# Designing a minibinder for Acidiplasma ribonuclease P protein component 1

Target sequence: MINNDIYLQEFIGNYIEVISSSNNNNIGLHGYVVDETKNTLIIDHSGKQKVVPKAYSKFRIWISGNPYDLEGSLIIMKPEDRTKEKKKIFKKLRRND

Starting binder, 87 residues: SRELRELLEDIYNKLEGMHEEAKRTGKEVEVDAKMGMRVILKREDDGTYTLRLVRPGIDVSARTPDVLVSLKIAYNLAKRRIKRLAQ

Here is the predicted structure of the unmutated complex.
């Protein structure tokens, strides 16, 4: 999988970890993504659910056994809208290189 | 919606029995739930649980070490598809 394509993937069902956050209490949170809103990921680990803001966060997601890093600021949109927002996501990724 | 909440509650009420049977037998356990949904649970060789929800137009599954997490994931995937098909 090409790294930019991960932004178009279904996150629900995949294992994720918060690797960077403006809220230090969120760093290291991990588990399965069980739901997603415009502004948040809902993560469940052993029955404990955490609502994690996308803004100012960096996530590591495992897809088919491979880890990929996601910038949370690039996915502040409803999950069904991500394909429509493809150009915005990739434009911001190029600027951050 | 009320229908989707009743579906989740129906599956949840059946889940303990399905879980125990899957552990005991090592075989797939299938039940019928509301909204014409078939619910299929399997304990995999690595100890994870695959839960599958199937009805016309919908076939979603999730596999995690926790049967309740697998249900939550599969249900949310099914809910999203039901809402898309209703548009």
């Amino acid at each position: 999988m090409i790294n930019n394509d991960i932004y178009l993937q279904e996150f629900i069902g995949n294992y994720i970890e918060v690797i960077s956050s403006s809220n230090n209490n969120n760093i290291g949170l991990h588990g399965y993504v069980v739901d997603e809103t415009k502004n948040t990921l809902i993560i469940d680990h052993s029955g404990k659910q955490k609502v994690v803001p996308k803004a100012y966060s960096k996530f590591r997601i495992w897809i088919s056994g491979n880890p990929y890093d996601l910038e949370g600021s690039l996915i502040i949109m409803k999950p069904e809208d991500r394909t429509k927002e493809k150009k915005k996501i990739f434009k911001k990724l190029r600027r951050n290189d | 919606s009320r229908e989707l909440r009743e579906l989740l509650e129906d599956i949840y009420n059946k889940l303990e029995g399905m879980h125990e049977e899957a552990k005991r037998t090592g075989k797939e356990v299938e039940v019928d739930a509301k909204m014409g949904m078939r619910v299929i649970l399997k304990r995999e060789d690595d100890g994870t649980y695959t839960l599958r929800l199937v009805r016309p137009g919908i076939d979603v599954s999730a596999r995690t070490p926790d049967v309740l997490v697998s249900l939550k994931i599969a249900y949310n995937l099914a809910k999203r598809r039901i809402k898309r098909l209703a548009q």

The site on ribonuclease P protein component 1 centres on target strand residues Y32, V33, V34, D35 and E36, with G13, D44 and Q49 nearby. E10 and I12 in a loop, and P79 and E80 in a helix, complete a surface that mixes greasy and acidic groups.

Binder T64 (strand 4) and P65 (the following loop) rest against target Y32. Along the binder's helix 2, V69 meets target D44, I73 covers I12, G13 and V34, and N76 hydrogen-bonds to the V34 backbone. Binder L77 lies against target E10 and I12, while R80 forms a salt bridge with E10 and touches P79.

All structures and outcomes here are computed predictions, so real binding may differ. Each variant mutates the binder and is compared with the baseline, the best design so far.

## Helix 2 and the approach to target Y32

L77->Y + R80->L ranks about the same, and the baseline stays. The tyrosine keeps target E10 but loses I12, while the leucine trades the salt bridge for contact with target P79 and E80. Binder R84 now pairs with E10 and hydrogen-bonds to the P79 backbone, which may compensate.

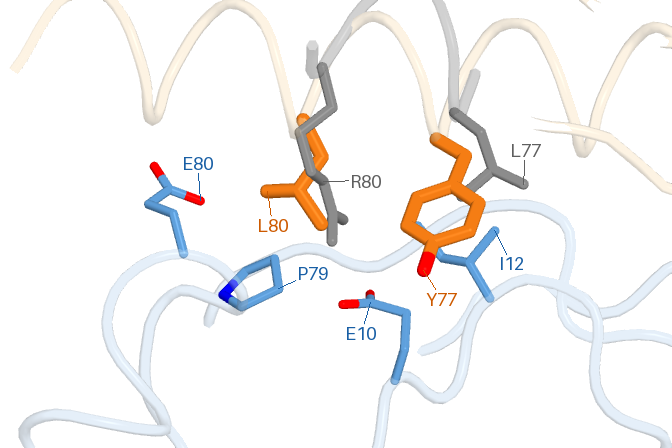
R80->L and L77->Y near target E10, I12, P79 and E80, with old side chains gray, new ones orange and target residues blue. In every panel, a dashed line is a polar contact in that particular model; the text goes by what most predictions agree on, which may be fewer bonds.

With T64->V + R80->V, the modelled interaction gets weaker. V80 touches target P79 and E80, and binder R84 again takes over E10. This time, though, both V64 and binder P65 lose target Y32. Valine is shaped like threonine but lacks its hydroxyl, which might help position this loop.

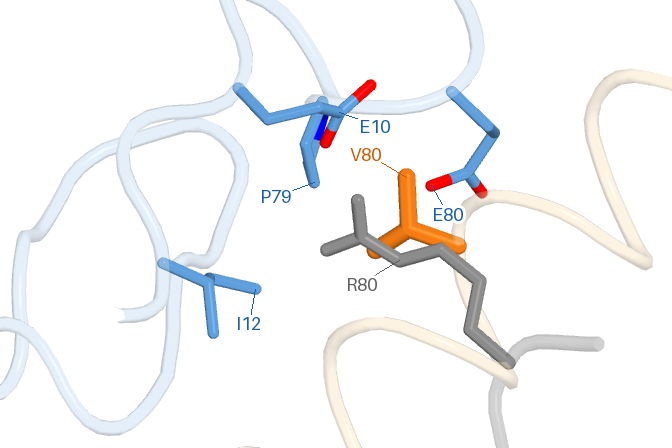
R80->V beside target E10, I12, P79 and E80.

P65->V + I73->V ranks worse. The model can no longer place the binder reliably. The loop beside target Y32 loses proline's rigidity, and the side chain over target I12, G13 and V34 loses a carbon; either could matter.

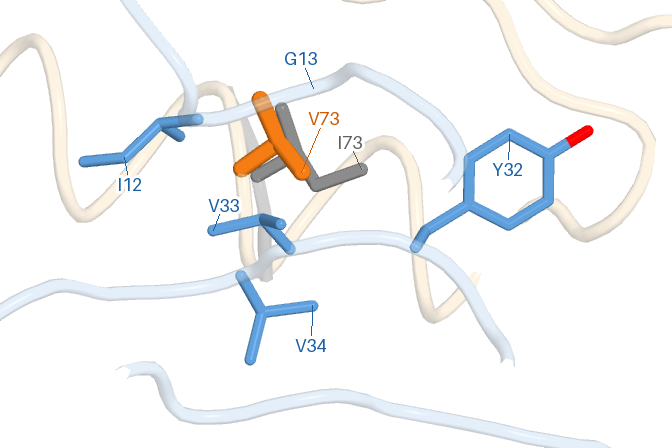
I73->V with target I12, G13, Y32, V33 and V34.

L8->K + K72->Y strengthens the modelled interaction and becomes the baseline. Position 8, in helix 1, has no lasting target contact before or after. K72 only grazes target V34, D44 and Q49, and tyrosine likewise grazes V34 and Q49. Binder V69 and I73 now also reach target Y32, and N76 touches D35, so the helix may sit more snugly, though neither mutation can be credited alone.

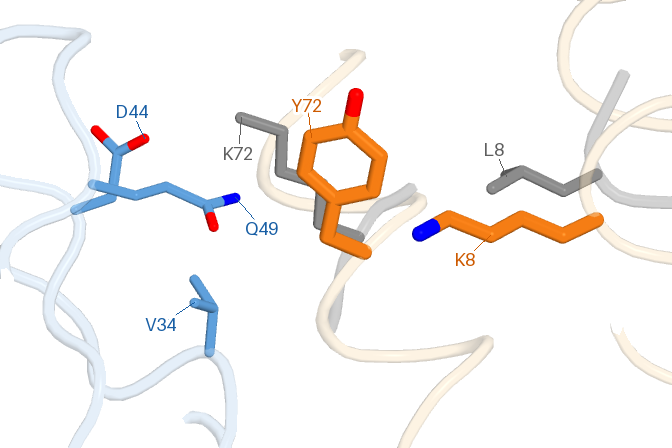
K72->Y and L8->K, with target V34, D44 and Q49.

## The hydrophobic patch around target Y32 and V34

T64->G + V69->A ranks far worse, leaving the binding mode uncertain. In the baseline both residues touch target Y32, and V69 also meets D44. Trimming them probably strips cover from the aromatic ring, and glycine may loosen strand 4.

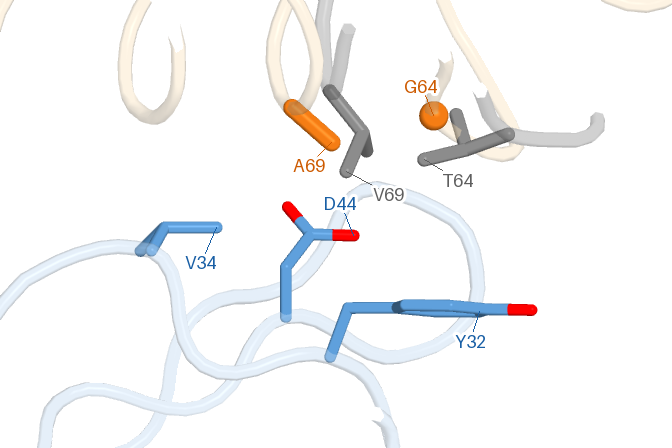
V69->A and T64->G near target Y32, V34 and D44.

The modelled interaction gets much weaker with P65->I + I73->H, and no dependable complex emerges. Histidine brings a polar ring to the largely nonpolar surface of target I12, G13, Y32 and V34, a plausible mismatch. The proline beside Y32 is also gone, so the cause remains ambiguous.

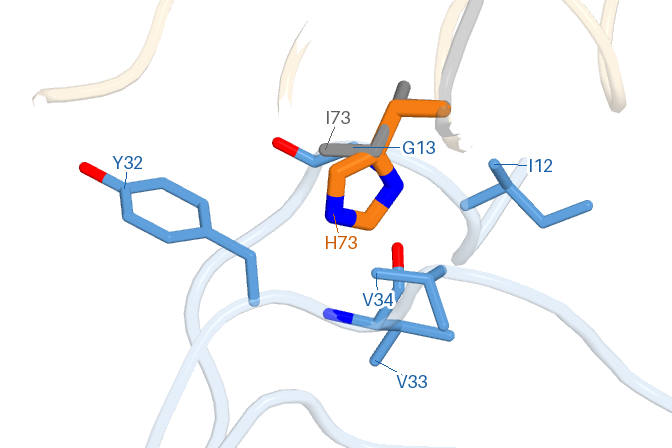
I73->H overlaid on the earlier design's pose, with target I12, G13, Y32, V33 and V34.

E9->K + Y72->I leaves the ranking essentially unchanged and is not kept. Isoleucine settles against target V34, which tyrosine only brushes, while position 9 in helix 1 stays off the interface. The closer hydrophobic contact brings no net gain in this pairing.

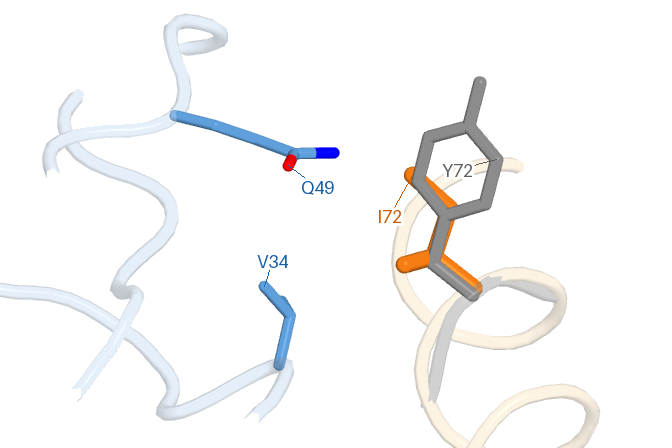
Y72->I next to target V34 and Q49.

For I73->A + N76->Q, the ranking gets worse. Alanine only skims target I12, G13, V33 and V34, where isoleucine makes firm contact. Glutamine still touches target D35 but loses the hydrogen bond to the V34 backbone, presumably because its extra carbon displaces the amide.

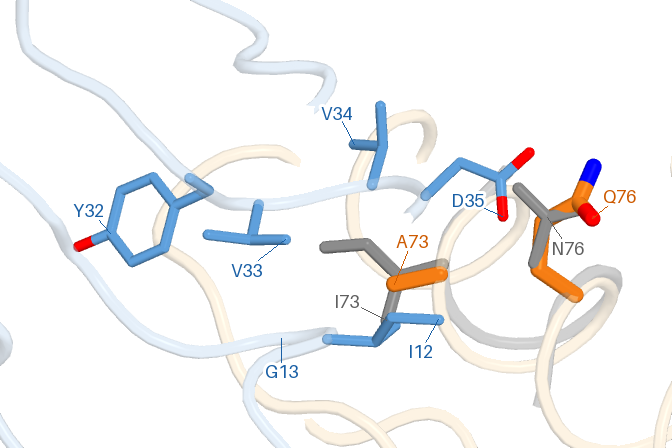
I73->A and N76->Q against target I12, G13, Y32, V33, V34 and D35.

## Helix 2 along target E10, I12 and the neighbouring strand

Y72->H + L77->M makes the modelled interaction much weaker, with no trustworthy placement. Histidine is more polar beside target V34, and methionine is more flexible than the leucine against target E10 and I12. These modest changes do not readily explain so large a drop.

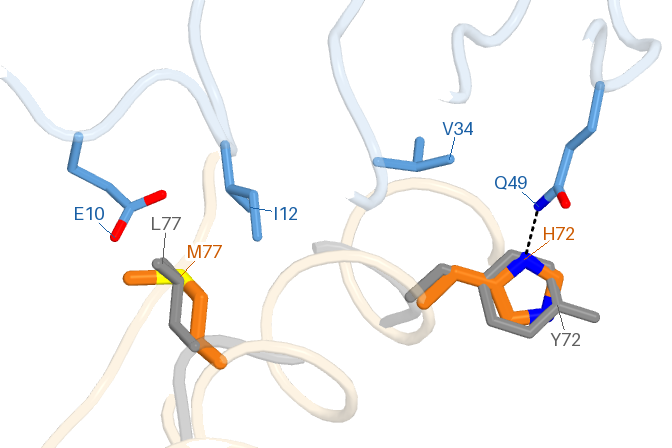
L77->M and Y72->H with target E10, I12, V34 and Q49.

L77->A + R80->A ranks far worse, and the docking becomes uncertain. Alanines are probably too short to replace leucine's contact with target E10 and I12, or arginine's with P79, and they cannot form the E10 salt bridge.

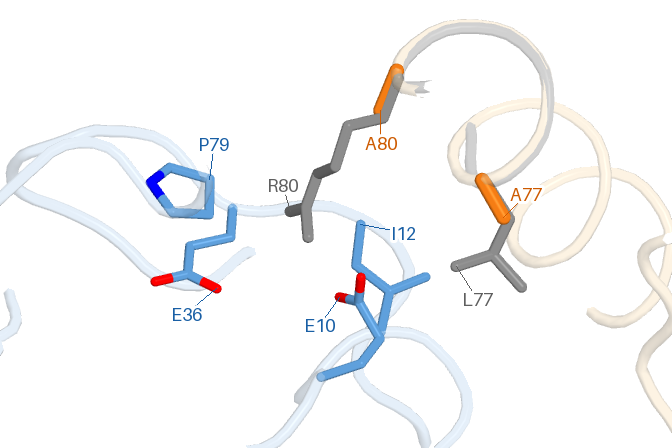
R80->A and L77->A overlaid on the earlier design's pose, near target E10, I12, E36 and P79.

Under L77->K + R80->K, the modelled interaction weakens sharply and the binder finds no reliable position. Positive charge might seem to suit target E10, but K77 also puts it beside hydrophobic I12. K80 keeps arginine's charge with less reach and fewer hydrogen-bond donors.

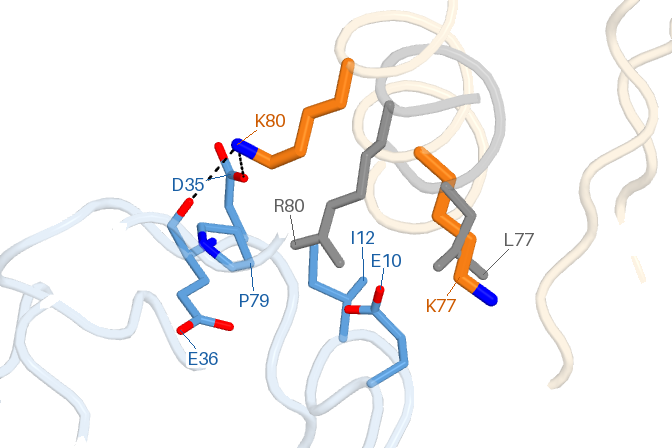
R80->K and L77->K beside target E10, I12, D35, E36 and P79.

P65->Y + N76->R + R80->K ranks far below the baseline, without a convincing complex. The proline against target Y32, the asparagine bonded to the V34 backbone and the arginine paired with E10 all change together. A long arginine at 76 seems unlikely to reproduce asparagine's short-range bond.

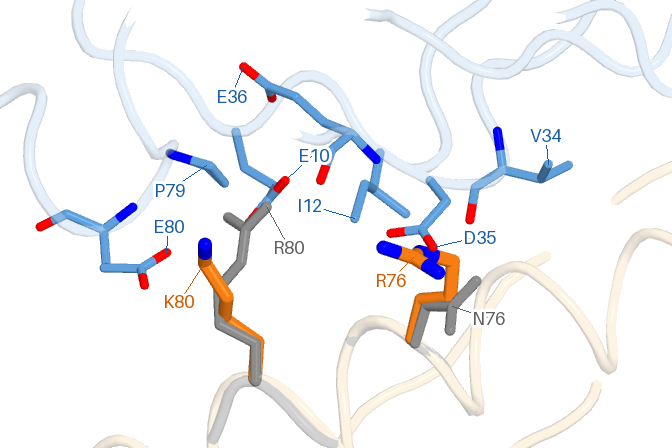
R80->K and N76->R overlaid on the earlier design's pose, with target E10, I12, V34, D35, E36, P79 and E80.

V69->K + N76->I + R80->K gives a much weaker modelled interaction and an unresolved binding mode. Isoleucine's side chain cannot hydrogen-bond to target V34, and K69 brings charge against target Y32, though it could in principle pair with D44. R80->K recurs, but never alone, so its share is unknown.

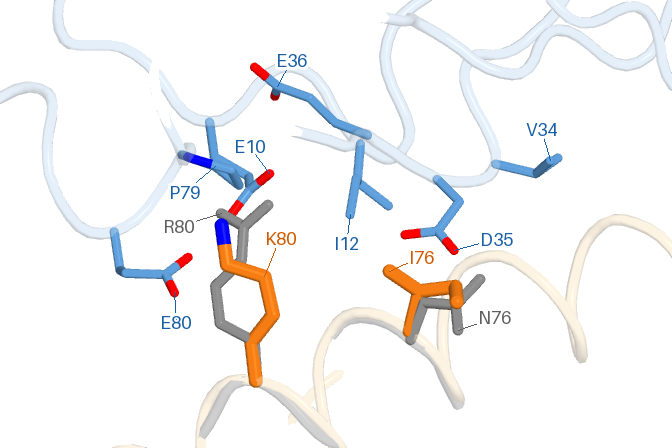
R80->K and N76->I overlaid on the earlier design's pose, near target E10, I12, V34, D35, E36, P79 and E80.

I73->Y + R80->F drops the ranking steeply, and the model cannot settle on an arrangement. Tyrosine may be too bulky where isoleucine fits over target G13 and V34. Phenylalanine gives up the bridge to target E10, although the earlier leucine variant suggests that loss can be tolerated.

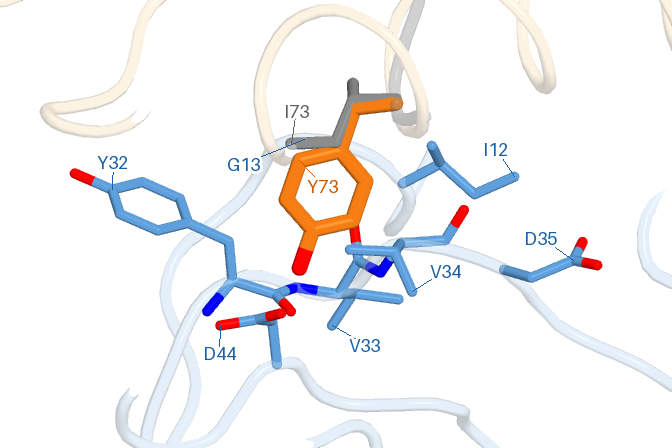
I73->Y overlaid on the earlier design's pose, with target I12, G13, Y32, V33, V34, D35 and D44.

## The scaffold and the rim of the interface

E9->K + G57->L ranks better and is carried forward. Neither the helix 1 position nor the loop position holds a target contact before or after, so contacts do not explain the gain. A more positive binder may suit this acidic site, but E9->K brings no gain in its earlier pairing.

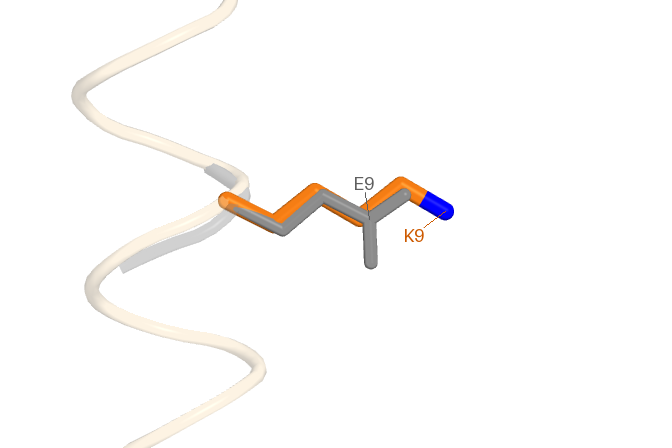
E9->K, with no target residue close enough to be drawn.

With E6->R + D45->P + Y72->I, the modelled interaction gets stronger, making this the baseline. I72 again sits against target V34, while binder R6 (helix 1) and P45 (a loop) stay off the target. Binder R80 leaves target E10 and P79 for a salt bridge with E80 and a hydrogen bond to the E36 backbone, and N76 loses its D35 contact. Since Y72->I also appears in a neutral variant, the credit belongs to the combination.

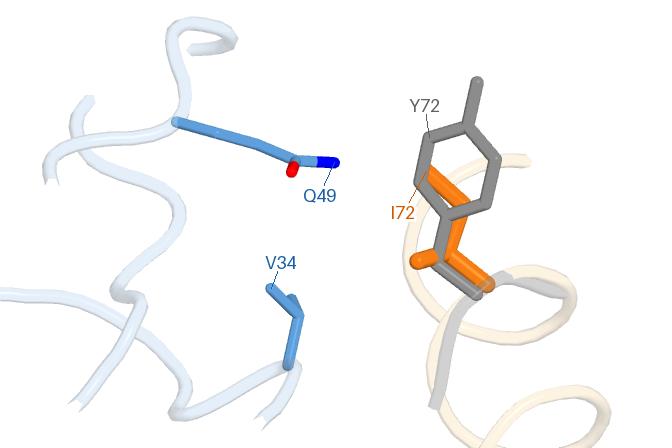
Y72->I alongside target V34 and Q49.

T64->I + P65->M ranks far worse, with no clear placement on the target. Both original residues lean on target Y32. Their replacements are larger and hydrophobic, so this edge probably depends on local shape more than on added grease.

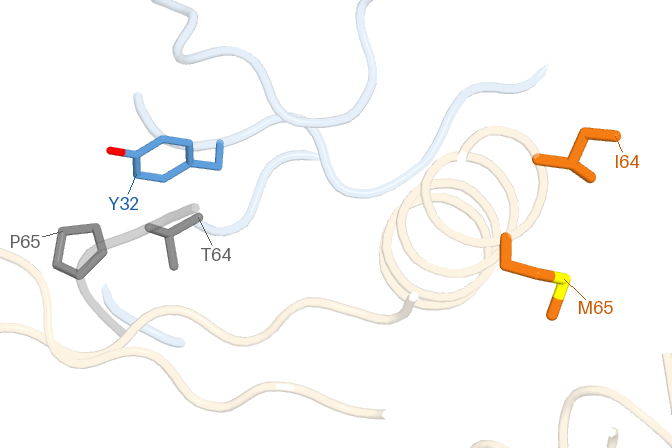
P65->M and T64->I overlaid on the earlier design's pose, beside target Y32.

N13->D + R43->L weakens the modelled interaction, so the baseline stands. These binder positions, in helix 1 and strand 2, make no lasting target contact. Binder R80 nevertheless returns to target E10 and P79, giving up I12 and E80, and N76 regains D35. Both mutations make the binder more negative, which may be unfavourable near an acidic surface.

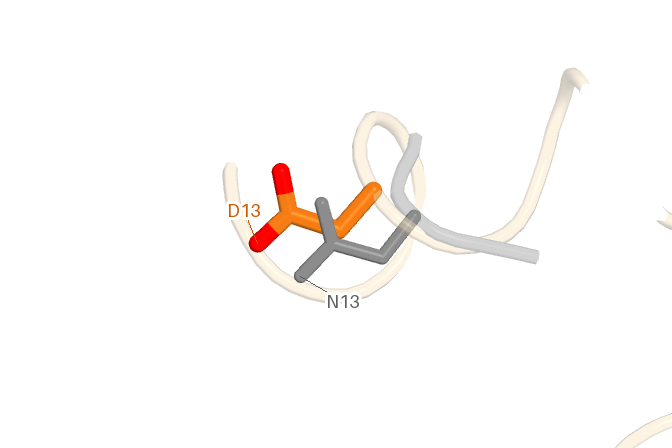
Binder N13->D, with no target residue near enough to be shown.

## The resulting design

The best design carries E6->R + L8->K + E9->K + D45->P + G57->L + K72->I. It ranks far better than the start, and its predicted interface is confident.

Final sequence: SRELRRLKKDIYNKLEGMHEEAKRTGKEVEVDAKMGMRVILKREPDGTYTLRLVRPLIDVSARTPDVLVSLIIAYNLAKRRIKRLAQ

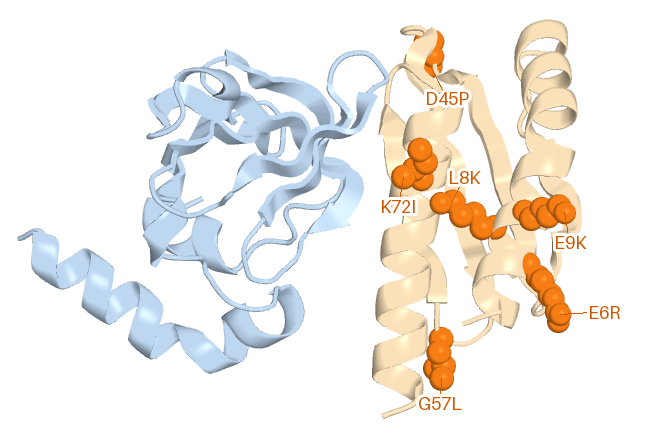
The whole final complex, with the target pale blue, the binder pale orange and side chains that differ from the start as orange spheres.

## What this target wants

The predictions favor a helix with compact hydrophobic side chains: binder V69 by target D44, I72 on V34, I73 over I12, G13 and V34, and L77 against E10 and I12. Position 72 has some latitude, also accepting tyrosine. Binder T64 and P65 cover target Y32, and every variant replacing either ranks worse.

For polar contacts, they favor a short amide at binder 76, bonded to the target V34 backbone, and arginine at 80. In the final model, that arginine bridges target D35 and E80, hydrogen-bonds to the E36 backbone and touches I12. Away from the interface, the retained mutations add positive charge overall, a suggestive trend only.

Because mutations always come in groups here, the cautions are inferences too. The predictions argue against shrinking binder 69, 73 or 77, putting rings at 73 or lysine at 69, 77 or 80, replacing N76, and reshaping the T64 and P65 corner that meets target Y32.